Sequence changes in a nanobody directed at an archaeal MoaD/ThiS family protein

Target, a MoaD/ThiS family protein from Archaea: MASEVLRIIAFGPLAEELSARNLQIAYVKGKSIQDYVQQLSVAKWLNMGLTVALNGEVCQLQSIPMPGDEIALLPPVSGG

Starting nanobody: EVQLLESGGGLVQPGGSLRLSCAASGRTFSTRAMGWFRQAPGKGREFVATISRNGGSTYYGDSVKGRFTISRDNSKNTAYLQMNSLRAEDTAVYYCAALRERAGVIYDDSDDNYWGQGTQVTVSS

Backbone model:
Amino acid sequence: MASEVLRIIAFGPLAEELSARNLQIAYVKGKSIQDYVQQLSVAKWLNMGLTVALNGEVCQLQSIPMPGDEIALLPPVSGG
Amino acid sequence: EVQLLESGGGLVQPGGSLRLSCAASGRTFSTRAMGWFRQAPGKGREFVATISRNGGSTYYGDSVKGRFTISRDNSKNTAYLQMNSLRAEDTAVYYCAALRERAGVIYDDSDDNYWGQGTQVTVSS
């Protein structure tokens, strides 16, 4: 009866905003990375050049993870 | 505030089993996810397992999946970790944690988390 989850790893200022680097979120069939970011209440980053990766491979925000996947949330680096 | 006390650790042969308990005191046990983490000598703290506050979701680290089972009994303010098929690499101090859980999100490393003092598990070959 175990429910499935996704692992979320947050970096840089996004991790600071969440006050955590490592999070778990319940897997929902058909839900995209963009939707999980909205659930985390950090949706502003979607409009600021957020890079995302699934299991270490950069991908699109519309990508749909599988149960047990790891989602990395990589905010842009400010240029000087 | 939550205070956590682990018990059930000890010495066991490879292939053996142990059951860890984490007794919680304080008013907020049922509003938090519960987790088990472990730390071997000279290593960082490693995630082992979590269970949601209502018990409906469980998640396991890859190295323990299929061998360990997390559970909780909210009427007794206690979380458990059943450890089967133990191996030498499972040797560690095991820590219970009461984890922030909000809007379906469990925060493994939030400053708002509470930690027990740990219980030693030793698997000798």

The site centres on the target strand from Asn22 to Ala26 and the loop before it, flanked by Val5 and Arg7 on another strand and by helical Leu18, Gln39 and Leu40. The nanobody's CDR3 pairs backbone to backbone with the central strand, while CDR2 meets target Val5, Arg7 and Gln24. All structures and outcomes come from a computational model of the interface, and none has been confirmed by experiment. Numbering is sequential along each chain and follows no antibody scheme. Each round changes the parent sequence, meaning the best nanobody so far, and is compared with it.

Round 1 introduces p.Asp109Thr in CDR3, and predicted affinity is far lower. Asp109 lies against target Ala20, Arg21 and Asn22, with hydrogen bonds to the Arg21 and Asn22 backbone and the Asn22 side chain. Threonine holds only Asn22, the pose shifts, and binder Thr50 loses target Gln24. A carboxylate probably suits this loop because it can accept hydrogen bonds from several directions.

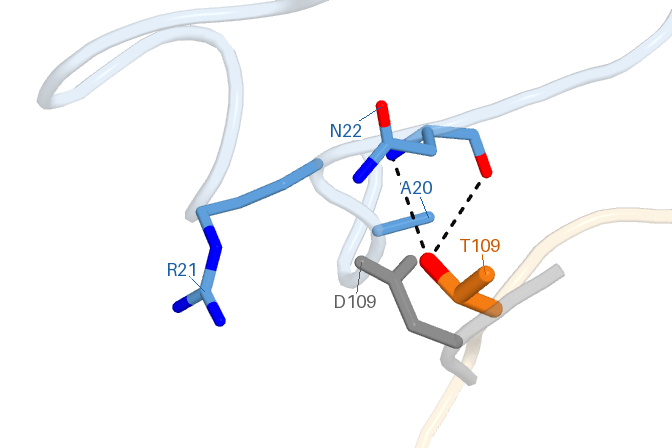
The p.Asp109Thr change, with the old side chain in gray, the new in orange, and target Ala20, Arg21 and Asn22 in blue. Dashes in these pictures mark polar contacts in a single prediction; a bond that most other predictions lack is treated as absent in the text.

Round 2 combines p.Ser57Arg, p.Tyr59Phe and p.Arg100Asn and scores about level with the parent sequence, which is retained. In a shifted pose, Phe59 rests on target Ala26, giving up the tyrosine's contacts with Val5 and Arg7. Neither Arg57 nor Asn100 engages the target steadily. New hydrogen bonds, from binder Arg102 to target Leu18 and binder Gly104 to target Ala26, may offset the losses.

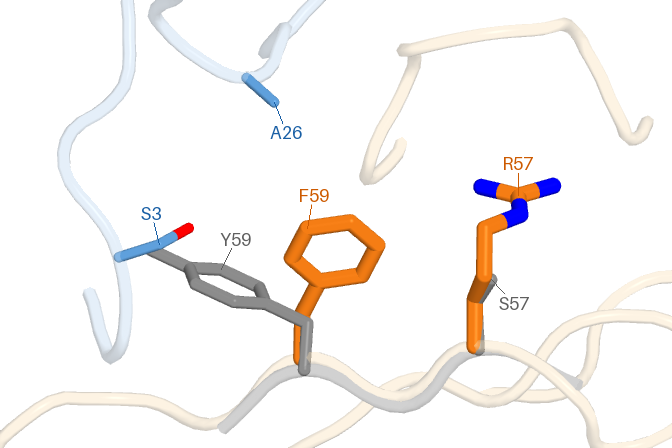
The p.Tyr59Phe and p.Ser57Arg changes with target Ser3 and Ala26, the old binder laid onto the new pose.

Round 3, with p.Gly56Tyr, p.Ala103Gly and p.Asp108Pro, is expected to give a much weaker binder. Tyr56 only brushes the target's N-terminus, and Gly103 keeps the backbone bond to target Gln39. Pro108 touches target Leu23 and Gln24 but loses the aspartate's hydrogen bonds to Asn22 and Gln24. Proline has no amide hydrogen for strand pairing, a plausible cause that this combination cannot isolate.

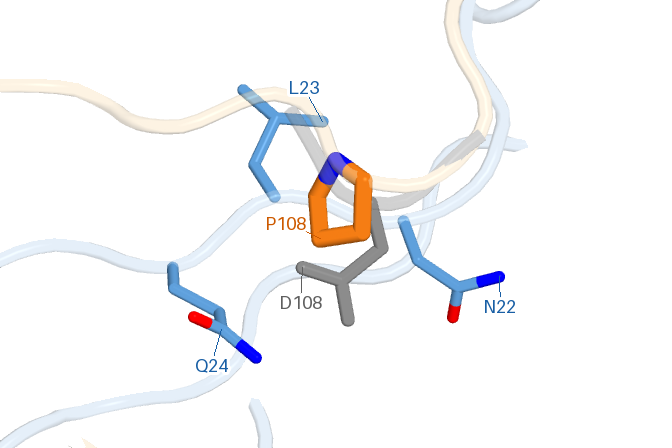
The p.Asp108Pro change beside target Asn22, Leu23 and Gln24.

In round 4, p.Thr50Ile in CDR2 scores below the parent sequence. Both side chains sit against target Gln24, but only threonine hydrogen bonds to it. An added contact between binder Ile106 and Gln24 does not make up the difference, suggesting that the glutamine amide favors a polar partner here.

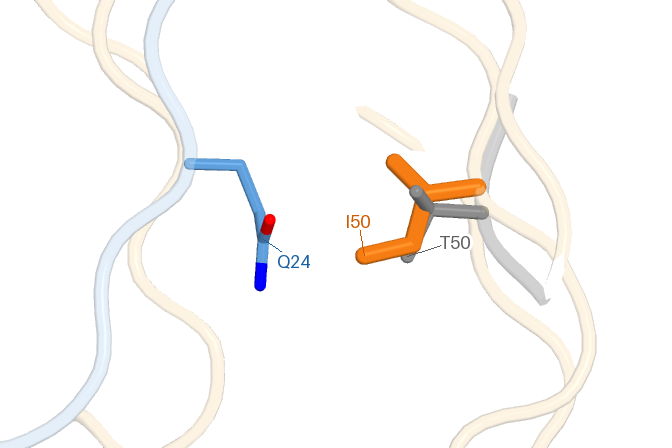
The p.Thr50Ile change beside target Gln24.

Round 5 tests p.Tyr107Lys, which is far less likely to bind, by the model. Tyr107 in CDR3 covers target Ala20 and Leu23, whereas the lysine variant cannot be placed reliably. A broad aromatic ring presumably fits this nonpolar patch better than a flexible, charged chain.

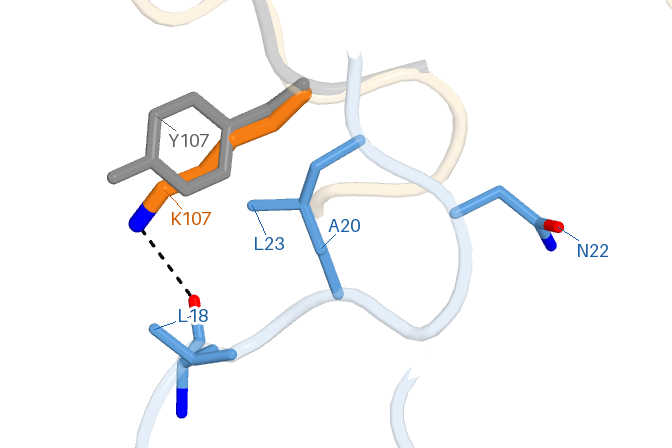
The p.Tyr107Lys change with target Leu18, Ala20, Asn22 and Leu23.

Round 6 pairs p.Ser110Pro with p.Asp111Glu, and predicted affinity falls sharply. The original residues only graze the target loop around Ser19, yet the variant has no dependable pose. Lost contacts explain little here, although proline might distort the backbone next to binder Asp109.

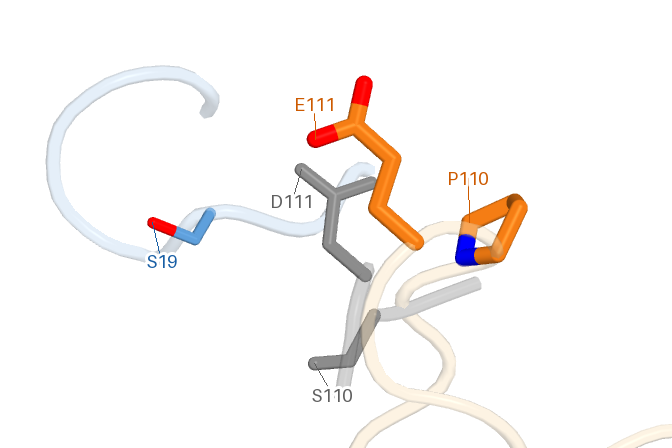
The p.Ser110Pro and p.Asp111Glu changes near target Ser19, the variant laid onto the earlier pose.

Round 7 makes p.Asp109Phe and scores far below the parent sequence. The model finds no convincing arrangement for the complex. The bulky phenyl ring cannot reproduce the aspartate's hydrogen bonds to target Arg21 and Asn22, which again points to a need for polar contacts at this loop.

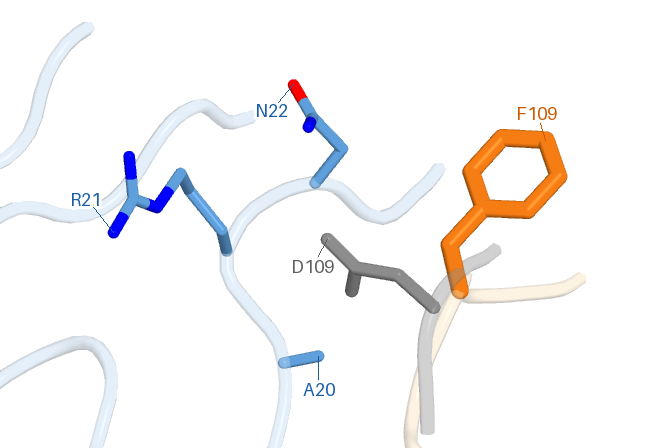
The p.Asp109Phe change with target Ala20, Arg21 and Asn22.

In round 8, p.Ser57Thr and p.Ala103Asn are expected to make a stronger binder, and both enter the parent sequence. Position 57 in CDR2 trades a faint contact with target Ser3 for one with Val5. Asn103 in CDR3 bonds to target Gln39 through its backbone, just as alanine does. These similar contacts do not explain the gain, and neither change can be credited alone.

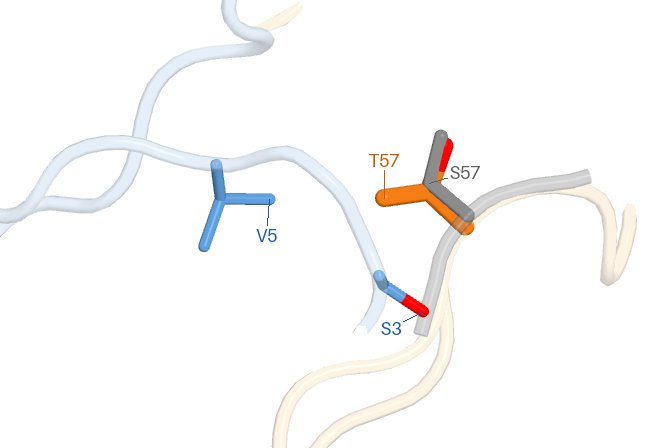
The p.Ser57Thr change near target Ser3 and Val5.

Round 9 brings p.Asn54Asp, p.Asp108Ile and p.Asp111Pro; predicted affinity is higher, and all are carried forward. Position 54 has no lasting target contact in either form. Ile108 gives up a hydrogen bond to target Gln24 but keeps the backbone pairing with Asn22 and lies against both residues. Pro111 settles onto target Ser19, which the aspartate only skims. Isoleucine's preference for strands and proline's rigidity may steady CDR3, though the individual contributions are unresolved.

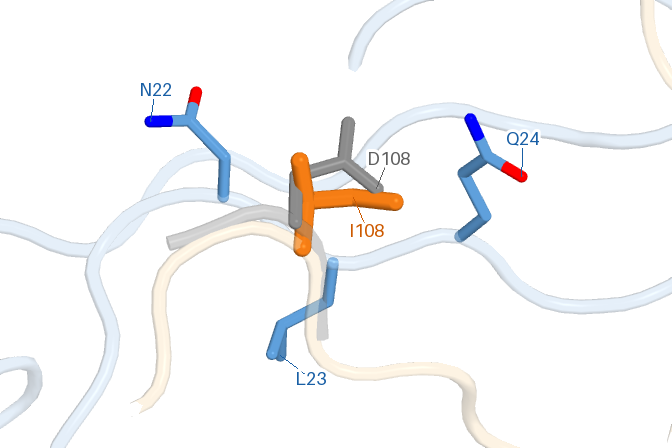
The p.Asp108Ile change beside target Asn22, Leu23 and Gln24.

Round 10 applies p.Gly56His, p.Val105Met and p.Asp109Glu, making binding much less likely by the model. No reliable pose emerges. In the parent sequence, Gly56 is peripheral, Val105 nestles among target Leu23, Ile25 and Leu40, and Asp109 holds the loop ending at Asn22. Methionine stays nonpolar and glutamate stays acidic, but either may be too long for its site.

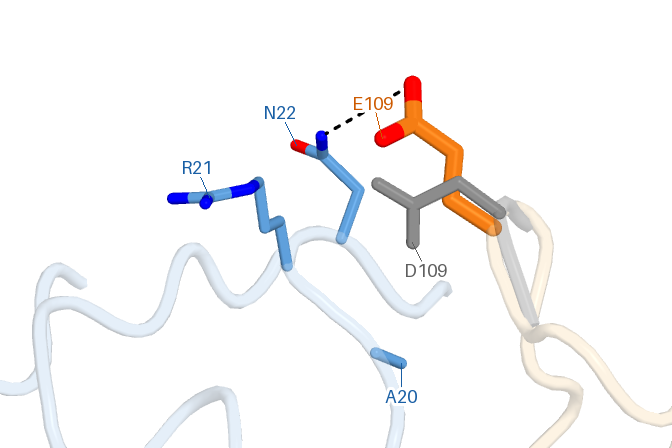
The p.Asp109Glu change with target Ala20, Arg21 and Asn22.

In round 11, p.Asn103Gly lowers predicted affinity. The hydrogen bond from the binder backbone to target Gln39 fades to a light touch. Since glycine makes that bond in round 3, the cost may reflect a more flexible CDR3 rather than an inability to form it.

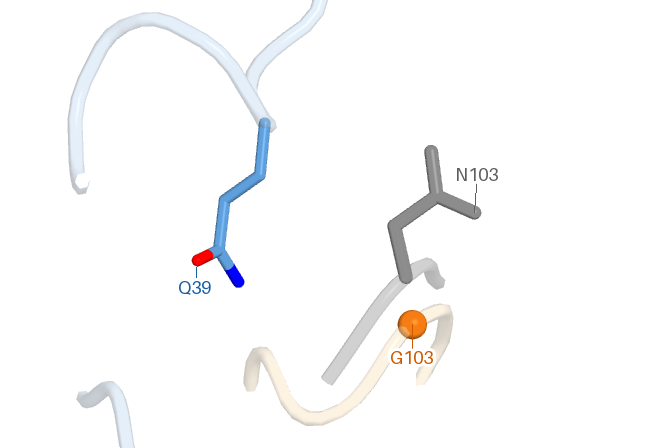
The p.Asn103Gly change beside target Gln39.

Round 12 combines p.Thr57Lys, p.Tyr59Val and p.Val105Met and scores far below the parent sequence. Beforehand, Thr57 rests on target Ser3, Tyr59 spans Val5, Arg7 and Gln24, and Val105 occupies the hydrophobic patch around Ile25; afterwards the pose is uncertain. Met105 is shared with round 10, but removing the aromatic ring or adding a positive charge could matter as much.

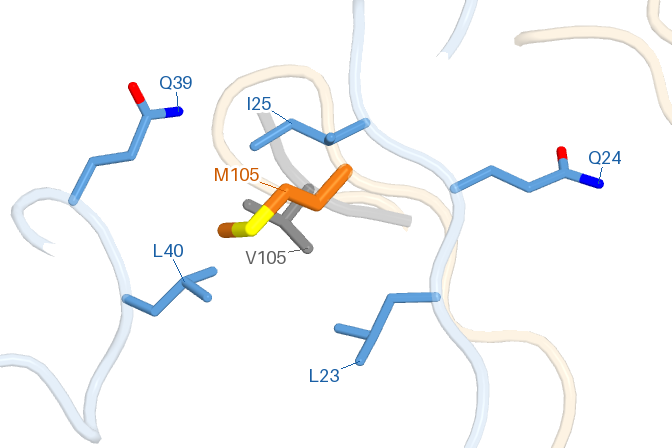
The p.Val105Met change with target Leu23, Gln24, Ile25, Gln39 and Leu40.

Round 13 introduces p.Thr58Ser and p.Asp109Gln, and a much weaker binder is expected. The variant cannot be positioned with confidence. Thr58 has only glancing contacts near the target's N-terminus, so the likelier cause is the longer, uncharged glutamine replacing the aspartate that bonds to target Arg21 and Asn22.

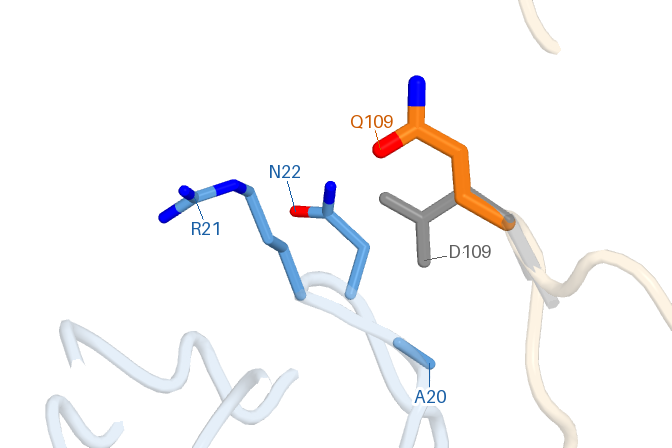
The p.Asp109Gln change with target Ala20, Arg21 and Asn22, the variant laid onto the earlier pose.

In round 14, p.Arg53Ser leaves predicted affinity essentially unchanged and is not adopted. Neither residue at this CDR2 position contacts the target consistently, which probably explains why losing a large, charged side chain matters so little.

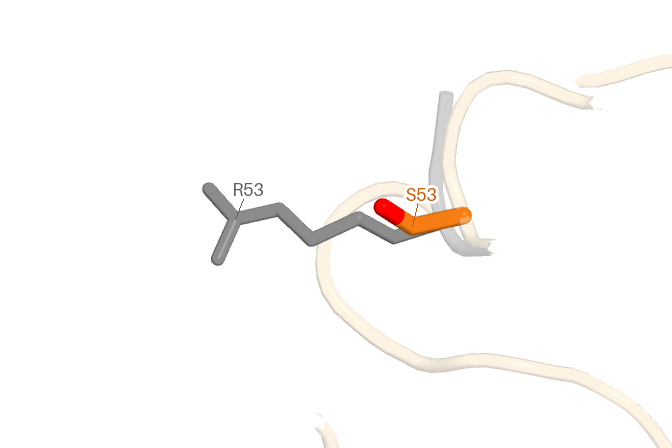
The p.Arg53Ser change, with no target residue close enough to draw.

Round 15 tests p.Tyr59Asn, and the model rates binding far less likely. The tyrosine's contacts with target Val5, Arg7 and Gln24 disappear, and in a different pose asparagine bonds to the backbone of target Tyr27. Given that phenylalanine is tolerated alongside the other changes of round 2, the aromatic ring seems more important than a polar group.

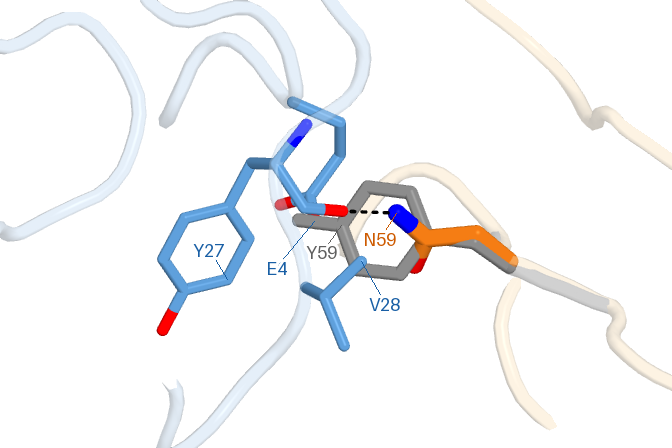
The p.Tyr59Asn change with target Glu4, Tyr27 and Val28, the old binder laid onto the new pose.

With p.Ile108Thr, round 16 is expected to yield a weaker binder. Threonine preserves the backbone pairing with target Asn22 and the contact with Gln24, and adds a hydrogen bond to the Asn22 backbone. It no longer packs against Asn22, however, so isoleucine's larger nonpolar surface appears to be worth more than the extra bond.

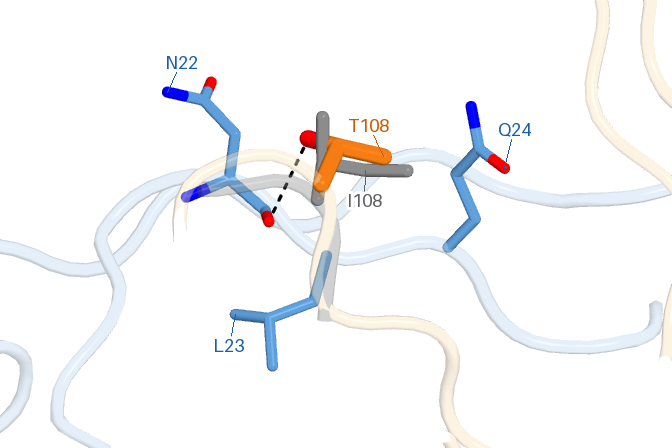
The p.Ile108Thr change beside target Asn22, Leu23 and Gln24.

Round 17 joins p.Asn103Gly and p.Ile108Thr, and predicted affinity is far lower. Thr108 again exchanges packing on target Asn22 for a hydrogen bond, while Gly103 here retains its backbone bond to target Gln39. The drop exceeds that of either change alone, consistent with accumulating costs that the contacts only partly reveal.

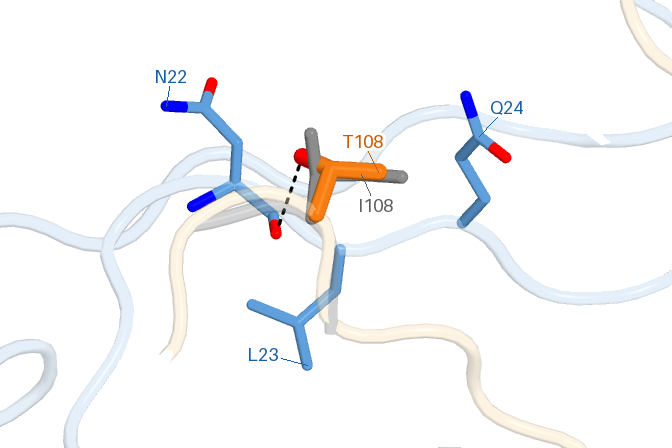
The p.Ile108Thr change with target Asn22, Leu23 and Gln24.

In round 18, p.Val105Leu, p.Asp109Leu and p.Ser110His together score far below the parent sequence. The nanobody adopts another pose, in which Leu109 pairs with the backbone of target Gln24 and leaves the loop that aspartate holds. Leu105 keeps target Ile25 and Leu40 but swaps Leu23 for Gln39, and His110 reaches target Leu18 and Leu23. CDR3 appears to slip along the strand, perhaps for lack of its aspartate anchor.

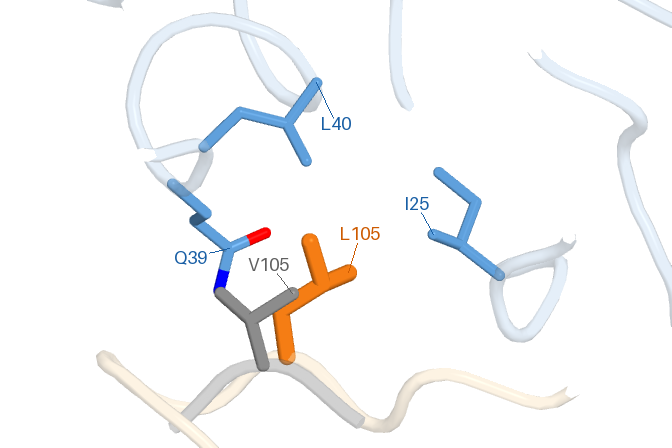
The p.Val105Leu change with target Ile25, Gln39 and Leu40, the old binder laid onto the new pose.

Round 19 makes p.Arg102Glu in CDR3, which is more likely to bind, by the model, and is kept. Neither side chain has a stable target contact, but binder Arg100 gains a hydrogen bond to the backbone of target Leu18. The effect is probably indirect: reversing the charge may ease repulsion within the loop and help position Arg100.

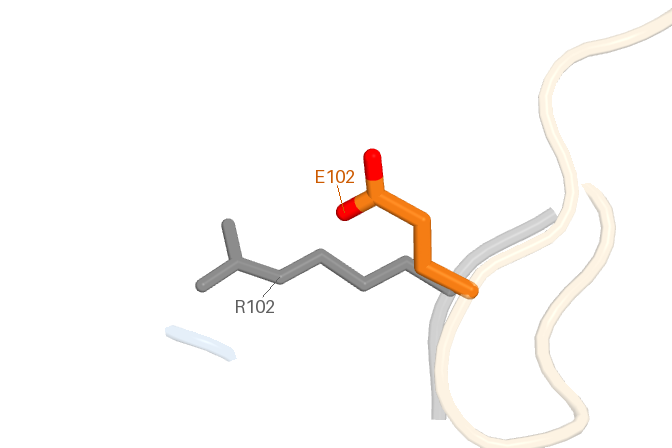
The p.Arg102Glu change, with no target residue near enough to show.

The best design carries p.Asn54Asp, p.Ser57Thr, p.Arg102Glu, p.Ala103Asn, p.Asp108Ile and p.Asp111Pro. Its predicted affinity is far above that of the starting nanobody, and its interface is modelled with confidence.

Final nanobody: EVQLLESGGGLVQPGGSLRLSCAASGRTFSTRAMGWFRQAPGKGREFVATISRDGGTTYYGDSVKGRFTISRDNSKNTAYLQMNSLRAEDTAVYYCAALREENGVIYIDSPDNYWGQGTQVTVSS

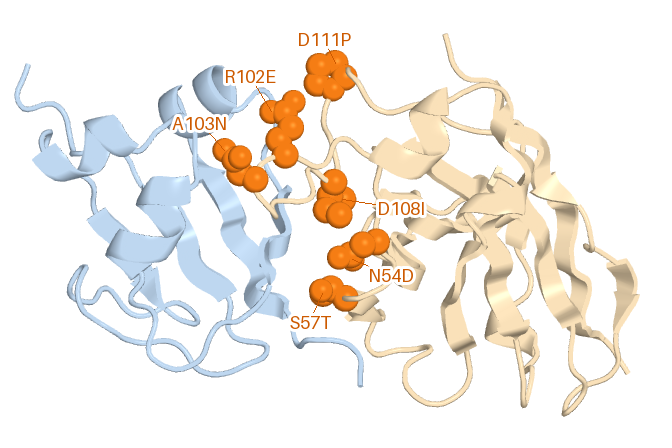
The final complex, with the target in pale blue, the binder in pale orange and side chains that differ from the start as orange spheres.

The predictions favor a binder whose CDR3 pairs with target Gln24 and Asn22 through the backbone of positions 106 and 108. The clearest side-chain preference is for Asp109, short and acidic, against the target's Ala20 to Asn22 segment; every variant replacing it, alone or in combination, scores far lower. Beside it, the model prefers aromatic Tyr107 to lysine over target Ala20 and Leu23, and nonpolar Ile108 to threonine along the strand. Compact Val105 fits target Leu23, Ile25 and Leu40, although the evidence against larger residues there comes only from combined changes.

In CDR2, the predictions favor a hydroxyl at position 50 for target Gln24 and an aromatic ring at 59 for target Val5 and Arg7. Away from direct contact, glutamate is preferred to arginine at binder position 102. The choices to avoid are any tested substitute for Asp109, a small residue at 59, glycine at 103 and, less certainly, proline at 108 or 110, even though proline is accommodated at 111.